The target is a DUF1697 domain-containing protein from Acidobacteriota.

Target sequence: MRYVAFLRGINVGGNKLIKMDALAAAFTAAGFRNVKTYIASGNVIFESRTSNIDSLEKKAEKKLIETFGHNIAVVIFSLAELQALIESDVFTRITSQADAMLLVTFLKTNVKPAKLPIESKTENLKVFAMQDRVAFTVALRKKTGWFGFPNNFIEKQLGVGATTRQWRTLKKVVAVANAI

Starting minibinder: MTKIEKLILKSYKFQSPFFKGILTILGFGKKLSEKEKKKLFKKILKNNGFDFEEFKENYIEDLVKRAKLTKKEAKEVFRYLKKEYLKLVKKYQ

A model of the two together, with the target as the first chain:
């Protein structure tokens, strides 16, 4: 079965840079097959016979700390789950606006807020929908000139580990995974 | 003034606080001591970390549209800032 691992914060704001060939080698050394990376934000396509997501995440996280010397949170989805998410096309009803950024946040567990939407005024963003372990955000440009980022807000609101990508990045990762 | 310095000045008002902070550390503006640079860098990371590869296309598009750089020029600014940021990460590690 084919999977995608989304690594939390590996080449942003942190002290340690991880090269994509080293990341691929670490996943291969963990026993995952047909490993391919997509961009330095840490998207790893791989195959495994195991279907237990928690077990796959723990196995990857253990290998990453052994290899790179620090904890790196990993959220894993099957390619089938991600394809279904894209086909649902939650952003279709959101009119494309010049200064809006469309973001998806992958959660380690399936936790829901009491109600949607939830909004961060300081980050100028709104979480408007959730499907399974995925939250969907529209972020607008802040007064400071750049977009808010929903990851820490969502983690605090839901009490769960998470990692965030743009909608267009997710679509590109799935396209690469389908072409292998 | 070098080519890259001219491009940075042309685009400066459109840079996010993250990049304006990095530029201040690099000497674009107020002079800072090494202690002040380290303190500012840590504050930048705490408040406004930036995933260069995730947002590369957005950043380039933004400079073309808002700062009126060519796509080639915006890519040069991006590469310069990413390179300088990574040097600062190593320096203040």
């Amino acid at each position: 079965m084919r999977y995608v691992a989304f690594l939390r914060g590996i080449n942003v704001g942190g002290n340690k840079l991880i090269k994509m060939d080293a990341l691929a080698a670490a996943f291969t050394a963990a026993g995952f097959r047909n490993v391919k990376t997509y961009i330095a934000s840490g998207n790893v396509i791989f195959e495994s016979r195991t279907s237990n997501i928690d077990s796959l995440e723990k196995k990857a996280e253990k290998k990453l700390i052994e290899t790179f010397g620090h904890n790196i949170a990993v959220v894993i989805f099957s390619l089938a789950e991600l394809q279904a998410l894209i086909e649902s096309d939650v952003f279709t009803r959101i009119t494309s606006q010049a200064d809006a950024m469309l973001l998806v946040t992958f959660l380690k567990t399936n936790v829901k807020p009491a109600k949607l939407p939830i909004e961060s005024k300081t980050e100028n963003l709104k979480v408007f929908a959730m499907q399974d372990r995925v939250a969907f955000t529209v972020a607008l440009r802040k007064k400071t000139g750049w977009f808010g980022f929903p990851n820490n807000f969502i983690e605090k609101q839901l009490g769960v580990g998470a990692t965030t990508r743009q909608w267009r990045t997710l679509k590109k990762v799935v396209a690469v995974a389908n072409a292998i | 003034m070098t080519k890259i310095e001219k491009l940075i000045l042309k685009s400066y008002k459109f840079q996010s606080p993250f990049f304006k902070g990095i530029l201040t550390i690099l000497g674009f503006g107020k002079k800072l001591s090494e202690k002040e640079k380290k303190k500012l860098f840590k504050k930048i990371l705490k408040n406004n970390g930036f995933d260069f590869e995730e947002f590369k296309e957005n950043y380039i598009e933004d400079l073309v549209k808002r700062a009126k750089l060519t796509k080639k020029e915006a890519k040069e600014v991006f590469r310069y800032l990413k390179k300088e940021y990574l040097k600062l990460v190593k320096k203040y590690q």

All structures were modelled, and every statement about binding is a prediction drawn from those models rather than a measurement.

## Step 1: Pro17, Glu54, Tyr59 and Lys65

The first step was p.Pro17Val/p.Glu54Phe/p.Tyr59Phe/p.Lys65Thr. Binder Pro17 had rested on target Thr144, Glu54 had hydrogen-bonded to target Gln166 and Thr169, Tyr59 had grazed target Trp146, and Lys65 had no lasting contact.

Together the swaps were predicted to be neutral, and the starting design remained the reference. In a shifted pose, Phe54 reached target Leu103 and Phe149, Phe59 leaned on Trp146, and Val17 made a backbone hydrogen bond to Thr144. The new packing may merely have offset the glutamate's lost side-chain bonds.

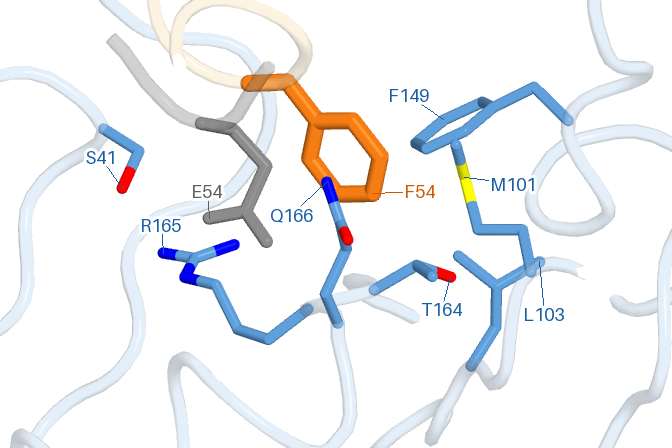
The p.Glu54Phe swap near target Leu103, Phe149 and Gln166, with the old side chain gray, the new one orange and target residues blue. Throughout, dashed lines are the polar contacts of just the one model drawn; the text goes by what most predictions agree on, which may be fewer bonds.

## Step 2: Asn47 and Phe55

In p.Asn47Lys/p.Phe55Leu, the asparagine had been clear of the target, while the phenylalanine had lain against target Met101, Phe149 and Gln166.

This design was predicted to bind more tightly and became the reference. Lys47 made no steady contact, and Leu55 settled on target Trp146. Binder Phe50 moved from Trp146 onto target Met101, Phe147 and Gly148. The smaller leucine may have made room for that ring, although neither swap was tested alone.

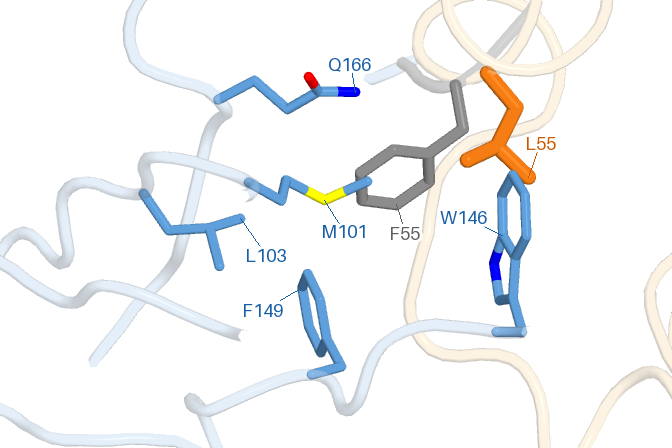
The p.Phe55Leu swap with target Met101, Trp146 and Phe149.

## Step 3: Gly49 and Phe50

Next came p.Gly49Tyr/p.Phe50Met, in the binder loop between helices 3 and 4. Gly49 had only brushed target Val12 and Phe149, whereas Phe50 had covered target Met101 and Phe147 through Phe149.

Predicted binding was weaker, so the pair was dropped. Tyr49 hydrogen-bonded to target Trp146 and the Phe147 backbone, but Met50 touched just Phe149 and Gln166. A flexible methionine probably filled this hydrophobic patch less well, and losing glycine may also have strained the loop.

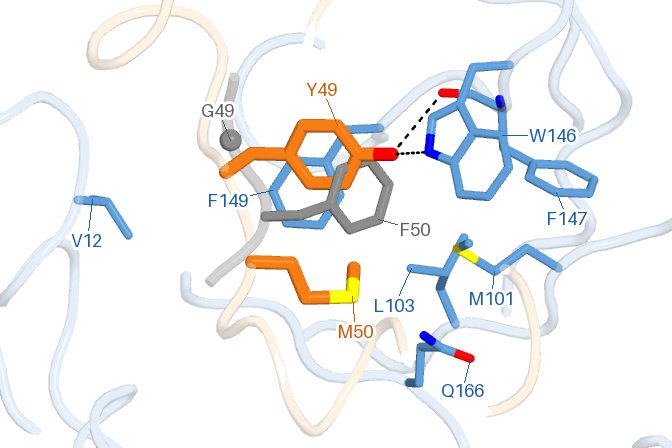
The p.Gly49Tyr/p.Phe50Met swaps with target Met101, Trp146, Phe147 and Phe149.

## Step 4: Asp51, Glu54, Lys65 and Arg66

This step made p.Asp51Tyr/p.Glu54Tyr/p.Lys65Arg/p.Arg66Met. Asp51 had touched target Ser41, and Glu54 had a salt bridge to target Arg165 and hydrogen bonds to Gln166. Lys65 had been free, and Arg66 close to the like-charged target Arg141.

The variant scored far below the reference and was discarded. It could not be placed reliably on the target. Tyrosines may have been too bulky for the polar sites at 51 and 54, but no contacts were available to confirm this.

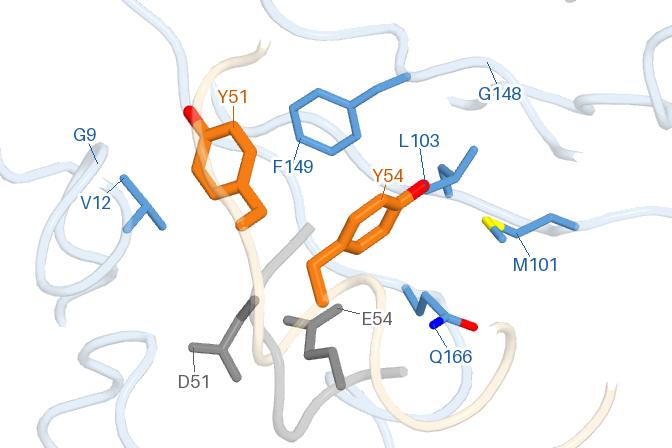
The p.Asp51Tyr/p.Glu54Tyr swaps with target Val12, Phe149 and Gln166.

## Step 5: Glu54, Leu55, Glu61 and Arg66

The swaps p.Glu54Phe/p.Leu55Ile/p.Glu61Asp/p.Arg66Tyr all fell in binder helix 4. Glu54 and Glu61 had paired with target Arg165 and Arg168 respectively, Leu55 had touched target Trp146, and Arg66 had faced target Arg141.

The set was predicted to be severely damaging and was not kept. Again the binding mode was uncertain. Removing one acid and shortening another plausibly undermined the salt bridges, though Phe54 had been tolerated in step 1 and could not simply take the blame.

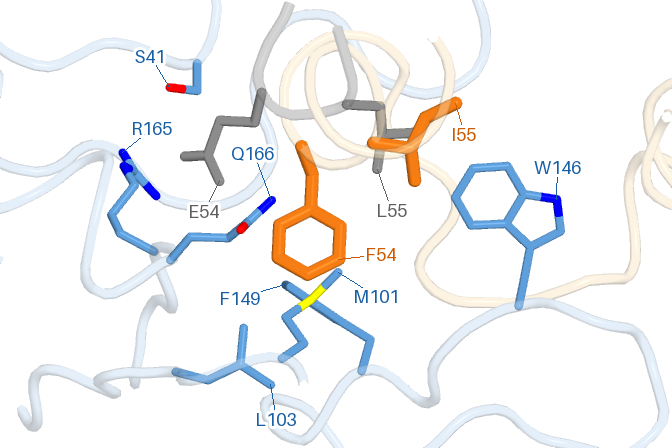
The p.Glu54Phe/p.Leu55Ile swaps with target Trp146, Arg165 and Gln166.

## Step 6: Leu45 and Asp51

Before p.Leu45Pro/p.Asp51Met, Leu45 in binder helix 3 had lain on target Gly13, and Asp51 on target Ser41.

The result was predicted to bind more weakly, leaving the reference unchanged. The pose shifted, Pro45 lost the target, Met51 turned to target Trp146, and binder Phe50 left target Phe147 and Gly148. Proline may have distorted the helix, and methionine offered little to a polar site.

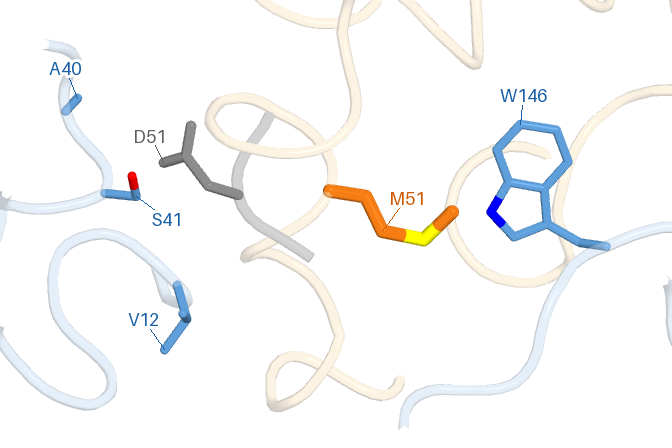
The p.Asp51Met swap with target Ala40, Ser41 and Trp146.

## Step 7: Ser16 and Leu55

Both binder residues replaced in p.Ser16Ala/p.Leu55Ala had been in contact with target Trp146.

Predicted binding was much weaker, and neither alanine was retained. Ala16 still touched the tryptophan, but Ala55 hardly reached it, and binder Phe50 again slipped off target Phe147 and Gly148. Position 55 may have needed some bulk to support the neighbouring packing.

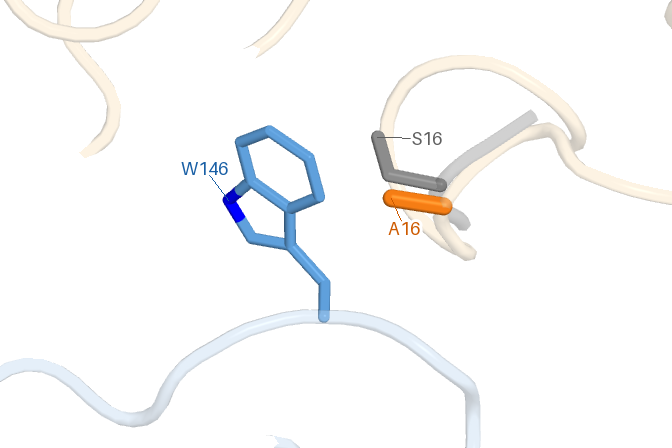
The p.Ser16Ala swap beside target Trp146.

## Step 8: Glu57

The single swap p.Glu57Phe replaced a helix 4 glutamate that had formed salt bridges with target Arg168 and Lys172.

It was predicted to be strongly deleterious and was rejected. Phe57 still lay against Arg168 but could not pair with either charge. Binder Glu61 also lost its bridge to Arg168, and Phe50 its contact with target Phe147. This basic target helix evidently favored an acidic partner.

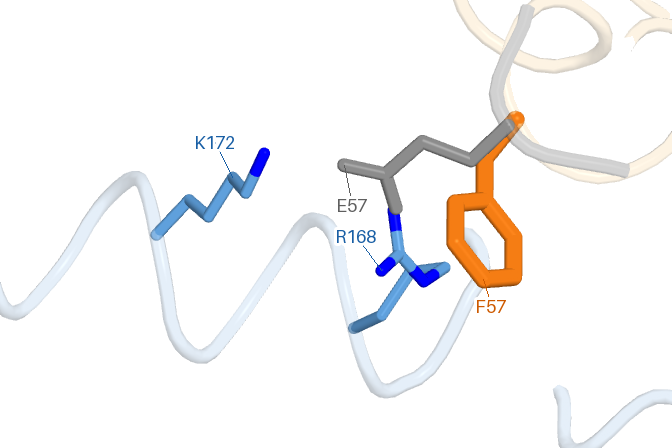
The p.Glu57Phe swap with target Arg168 and Lys172.

## Step 9: Asp62 and Tyr85

With p.Asp62Ile/p.Tyr85Phe, the binder exchanged an aspartate bridged to target Arg141 and a tyrosine that had skimmed target Asn11.

Predicted binding was about the same, so the reference stood. The pose was different, with Ile62 on target Gly145 and Trp146 and Phe85 out of contact. Hydrophobic packing may have replaced the salt bridge, but the new pose made comparison difficult.

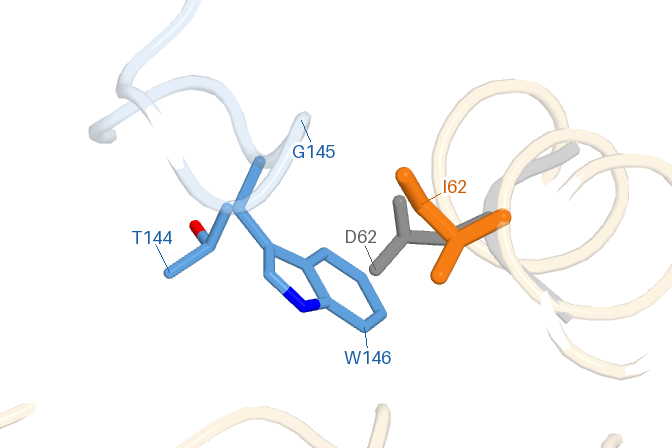
The p.Asp62Ile swap near target Gly145 and Trp146, with the old binder laid onto the new pose.

## Step 10: Asp51

In p.Asp51Asn, the loop aspartate resting on target Ser41 became an amide.

The variant scored above the reference and replaced it. Asn51 kept the Ser41 contact and hydrogen-bonded to the backbone of target Asn11 and Ala40, while binder Glu54 moved from target Arg165 toward Ser41. Unlike aspartate, asparagine can donate hydrogen bonds to backbone carbonyls, which likely explained the gain.

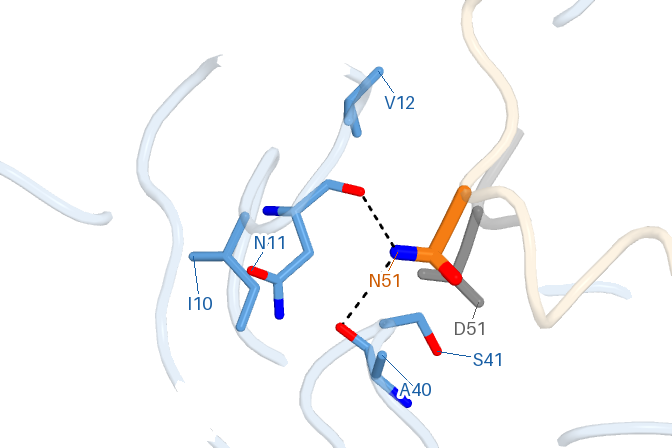
The p.Asp51Asn swap with target Asn11, Ala40 and Ser41.

## Step 11: Glu5, Ser16, Leu45 and Arg79

Of the residues in p.Glu5Gln/p.Ser16Leu/p.Leu45Val/p.Arg79Lys, Ser16 had touched target Trp146 and Leu45 target Gly13. The others had no regular target partner.

The combination was predicted to be advantageous and was carried forward whole. Leu16 reached target Phe147, Val45 stayed on Gly13, and Gln5 and Lys79 remained unengaged. Binder Pro17, Phe18 and Lys47 closed around Trp146 as Leu55 and Asn58 let go. Better burial of this aromatic loop seemed the likely cause, though no swap was isolated.

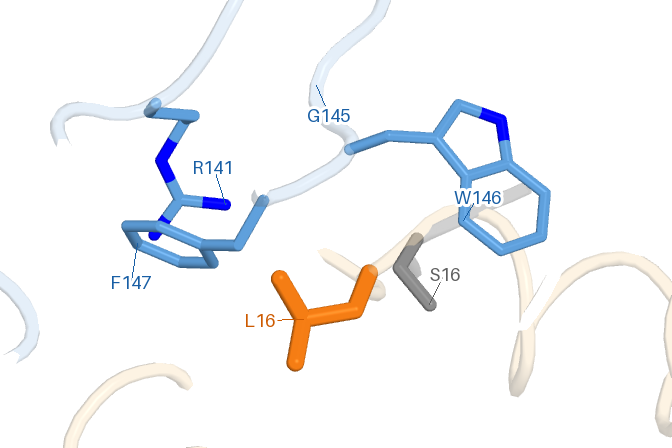
The p.Ser16Leu swap with target Trp146 and Phe147.

## Step 12: Glu53

The swap p.Glu53Asp shortened a helix 4 side chain that had leaned on target Ile39.

It was predicted to be neutral, and Glu53 stayed. Asp53 kept that contact and added a hydrogen bond to the target Ala40 backbone, perhaps worth little more than the bonds to water it displaced.

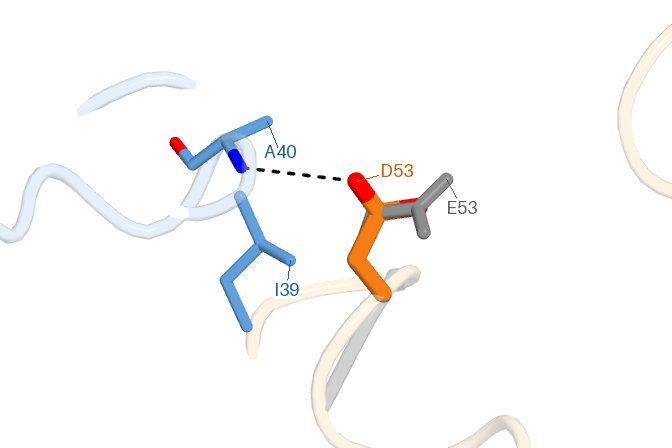
The p.Glu53Asp swap with target Ile39 and Ala40.

## Step 13: Gly49

Here p.Gly49Ala added a methyl group where the binder loop had passed lightly over target Val12 and Phe149.

The design scored below the reference and was set aside. Ala49 touched Phe149, but binder Tyr85 lost its hydrogen bond to the target Gly13 backbone, and binder Val89 also left Gly13. As with tyrosine in step 3, a side chain here may have disturbed the loop's conformation or fit.

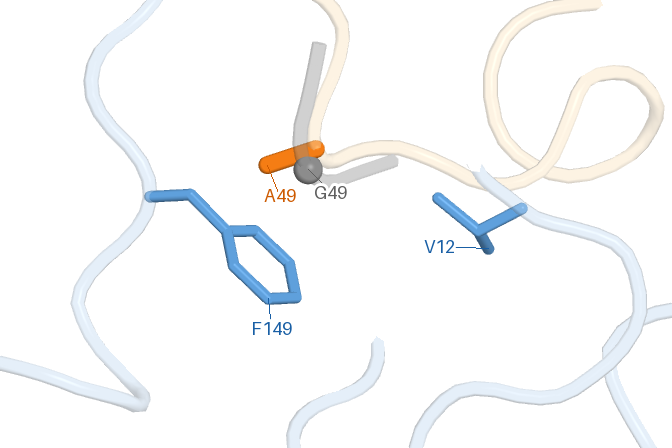
The p.Gly49Ala swap with target Val12 and Phe149.

## Step 14: Ile44, Val45, Lys47 and Phe50

The next set was p.Ile44Val/p.Val45Leu/p.Lys47Asn/p.Phe50Leu. Ile44 and Lys47 had flanked target Trp146, Val45 had touched target Gly13, and Phe50 had spanned target Met101, Leu103 and Phe147 through Phe149.

This variant was predicted to bind far more weakly and went no further. Leu45 and Asn47 kept their partners, but Val44 fell short of Trp146, Leu50 missed Phe147 and Gly148, and binder Tyr85 and Val89 left Gly13. The smaller side chains at 44 and 50 were the likeliest, though unproven, causes.

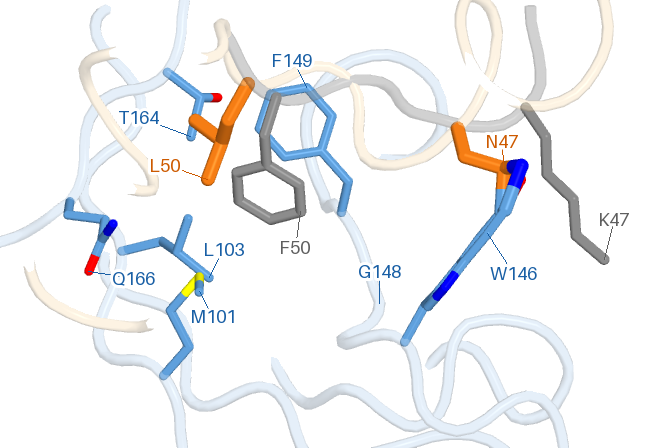
The p.Lys47Asn/p.Phe50Leu swaps with target Met101, Leu103, Trp146 and Phe149.

## Step 15: Pro17, Asp62, Arg66 and Tyr85

In p.Pro17Tyr/p.Asp62Gln/p.Arg66Asp/p.Tyr85Gln, Pro17 had sat on target Gly145 and Trp146. Asp62 had paired with target Arg141, Arg66 had been near that same charge, and Tyr85 had bonded to the target Gly13 backbone.

The swaps were predicted to be deleterious and were not adopted. Tyr17 moved to target Thr144, Gln62 scarcely met Arg141, and Asp66 and Gln85 had no steady partners. Binder Leu16 and Leu55 took over from Phe18 and Lys47 on Trp146. Relieving the repulsion at 66 apparently could not make up for the lost contacts.

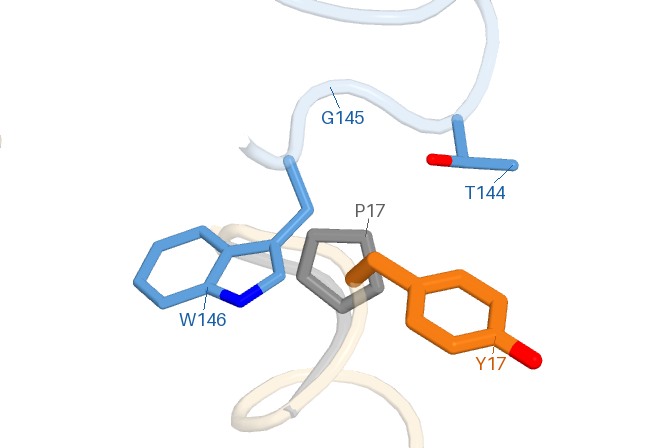
The p.Pro17Tyr swap with target Thr144, Gly145 and Trp146.

## What the target wants

The best design came from step 11 and carried p.Glu5Gln/p.Ser16Leu/p.Leu45Val/p.Asn47Lys/p.Asp51Asn/p.Phe55Leu/p.Arg79Lys. It was predicted to bind far more tightly than the starting design, with a confidently modelled interface.

Final sequence: MTKIQKLILKSYKFQLPFFKGILTILGFGKKLSEKEKKKLFKKIVKKNGFNFEELKENYIEDLVKRAKLTKKEAKEVFKYLKKEYLKLVKKYQ

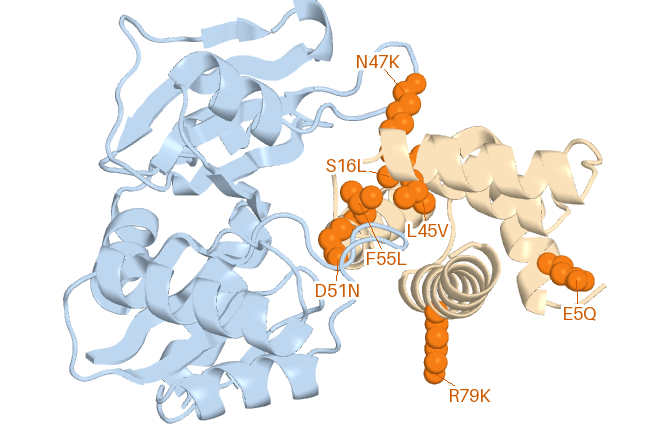
The final complex, with the target pale blue, the binder pale orange and side chains that differ from the start as orange spheres.

The predictions favored hydrophobic cover for the target's aromatic loop. Binder Phe50 lay across target Met101, Leu103 and Phe147 through Phe149, binder Leu16 met Phe147, and binder Pro17, Phe18, Ile44, Lys47 and Asn48 surrounded Trp146. Leucine was the favored residue at binder position 55, though it ended without a direct contact.

On the polar side, they favored binder Glu57 and Glu61 opposite target Lys172 and Arg168, with binder Glu54 and Asn58 bonded to target Gln166. Binder position 51 suited a small amide able to bond to the target backbone, and position 49 suited glycine. Binder Val45, Tyr85 and Val89 held the target loop at Gly13, while positions 53 and 62 appeared more forgiving.

The clearest things to avoid, each predicted to be damaging on its own, were an aromatic in place of the acid at 57 and even a methyl group at 49. Combined swaps also argued against smaller side chains at 44 and 50, alanine at 55, proline at 45 and bulky residues at 51.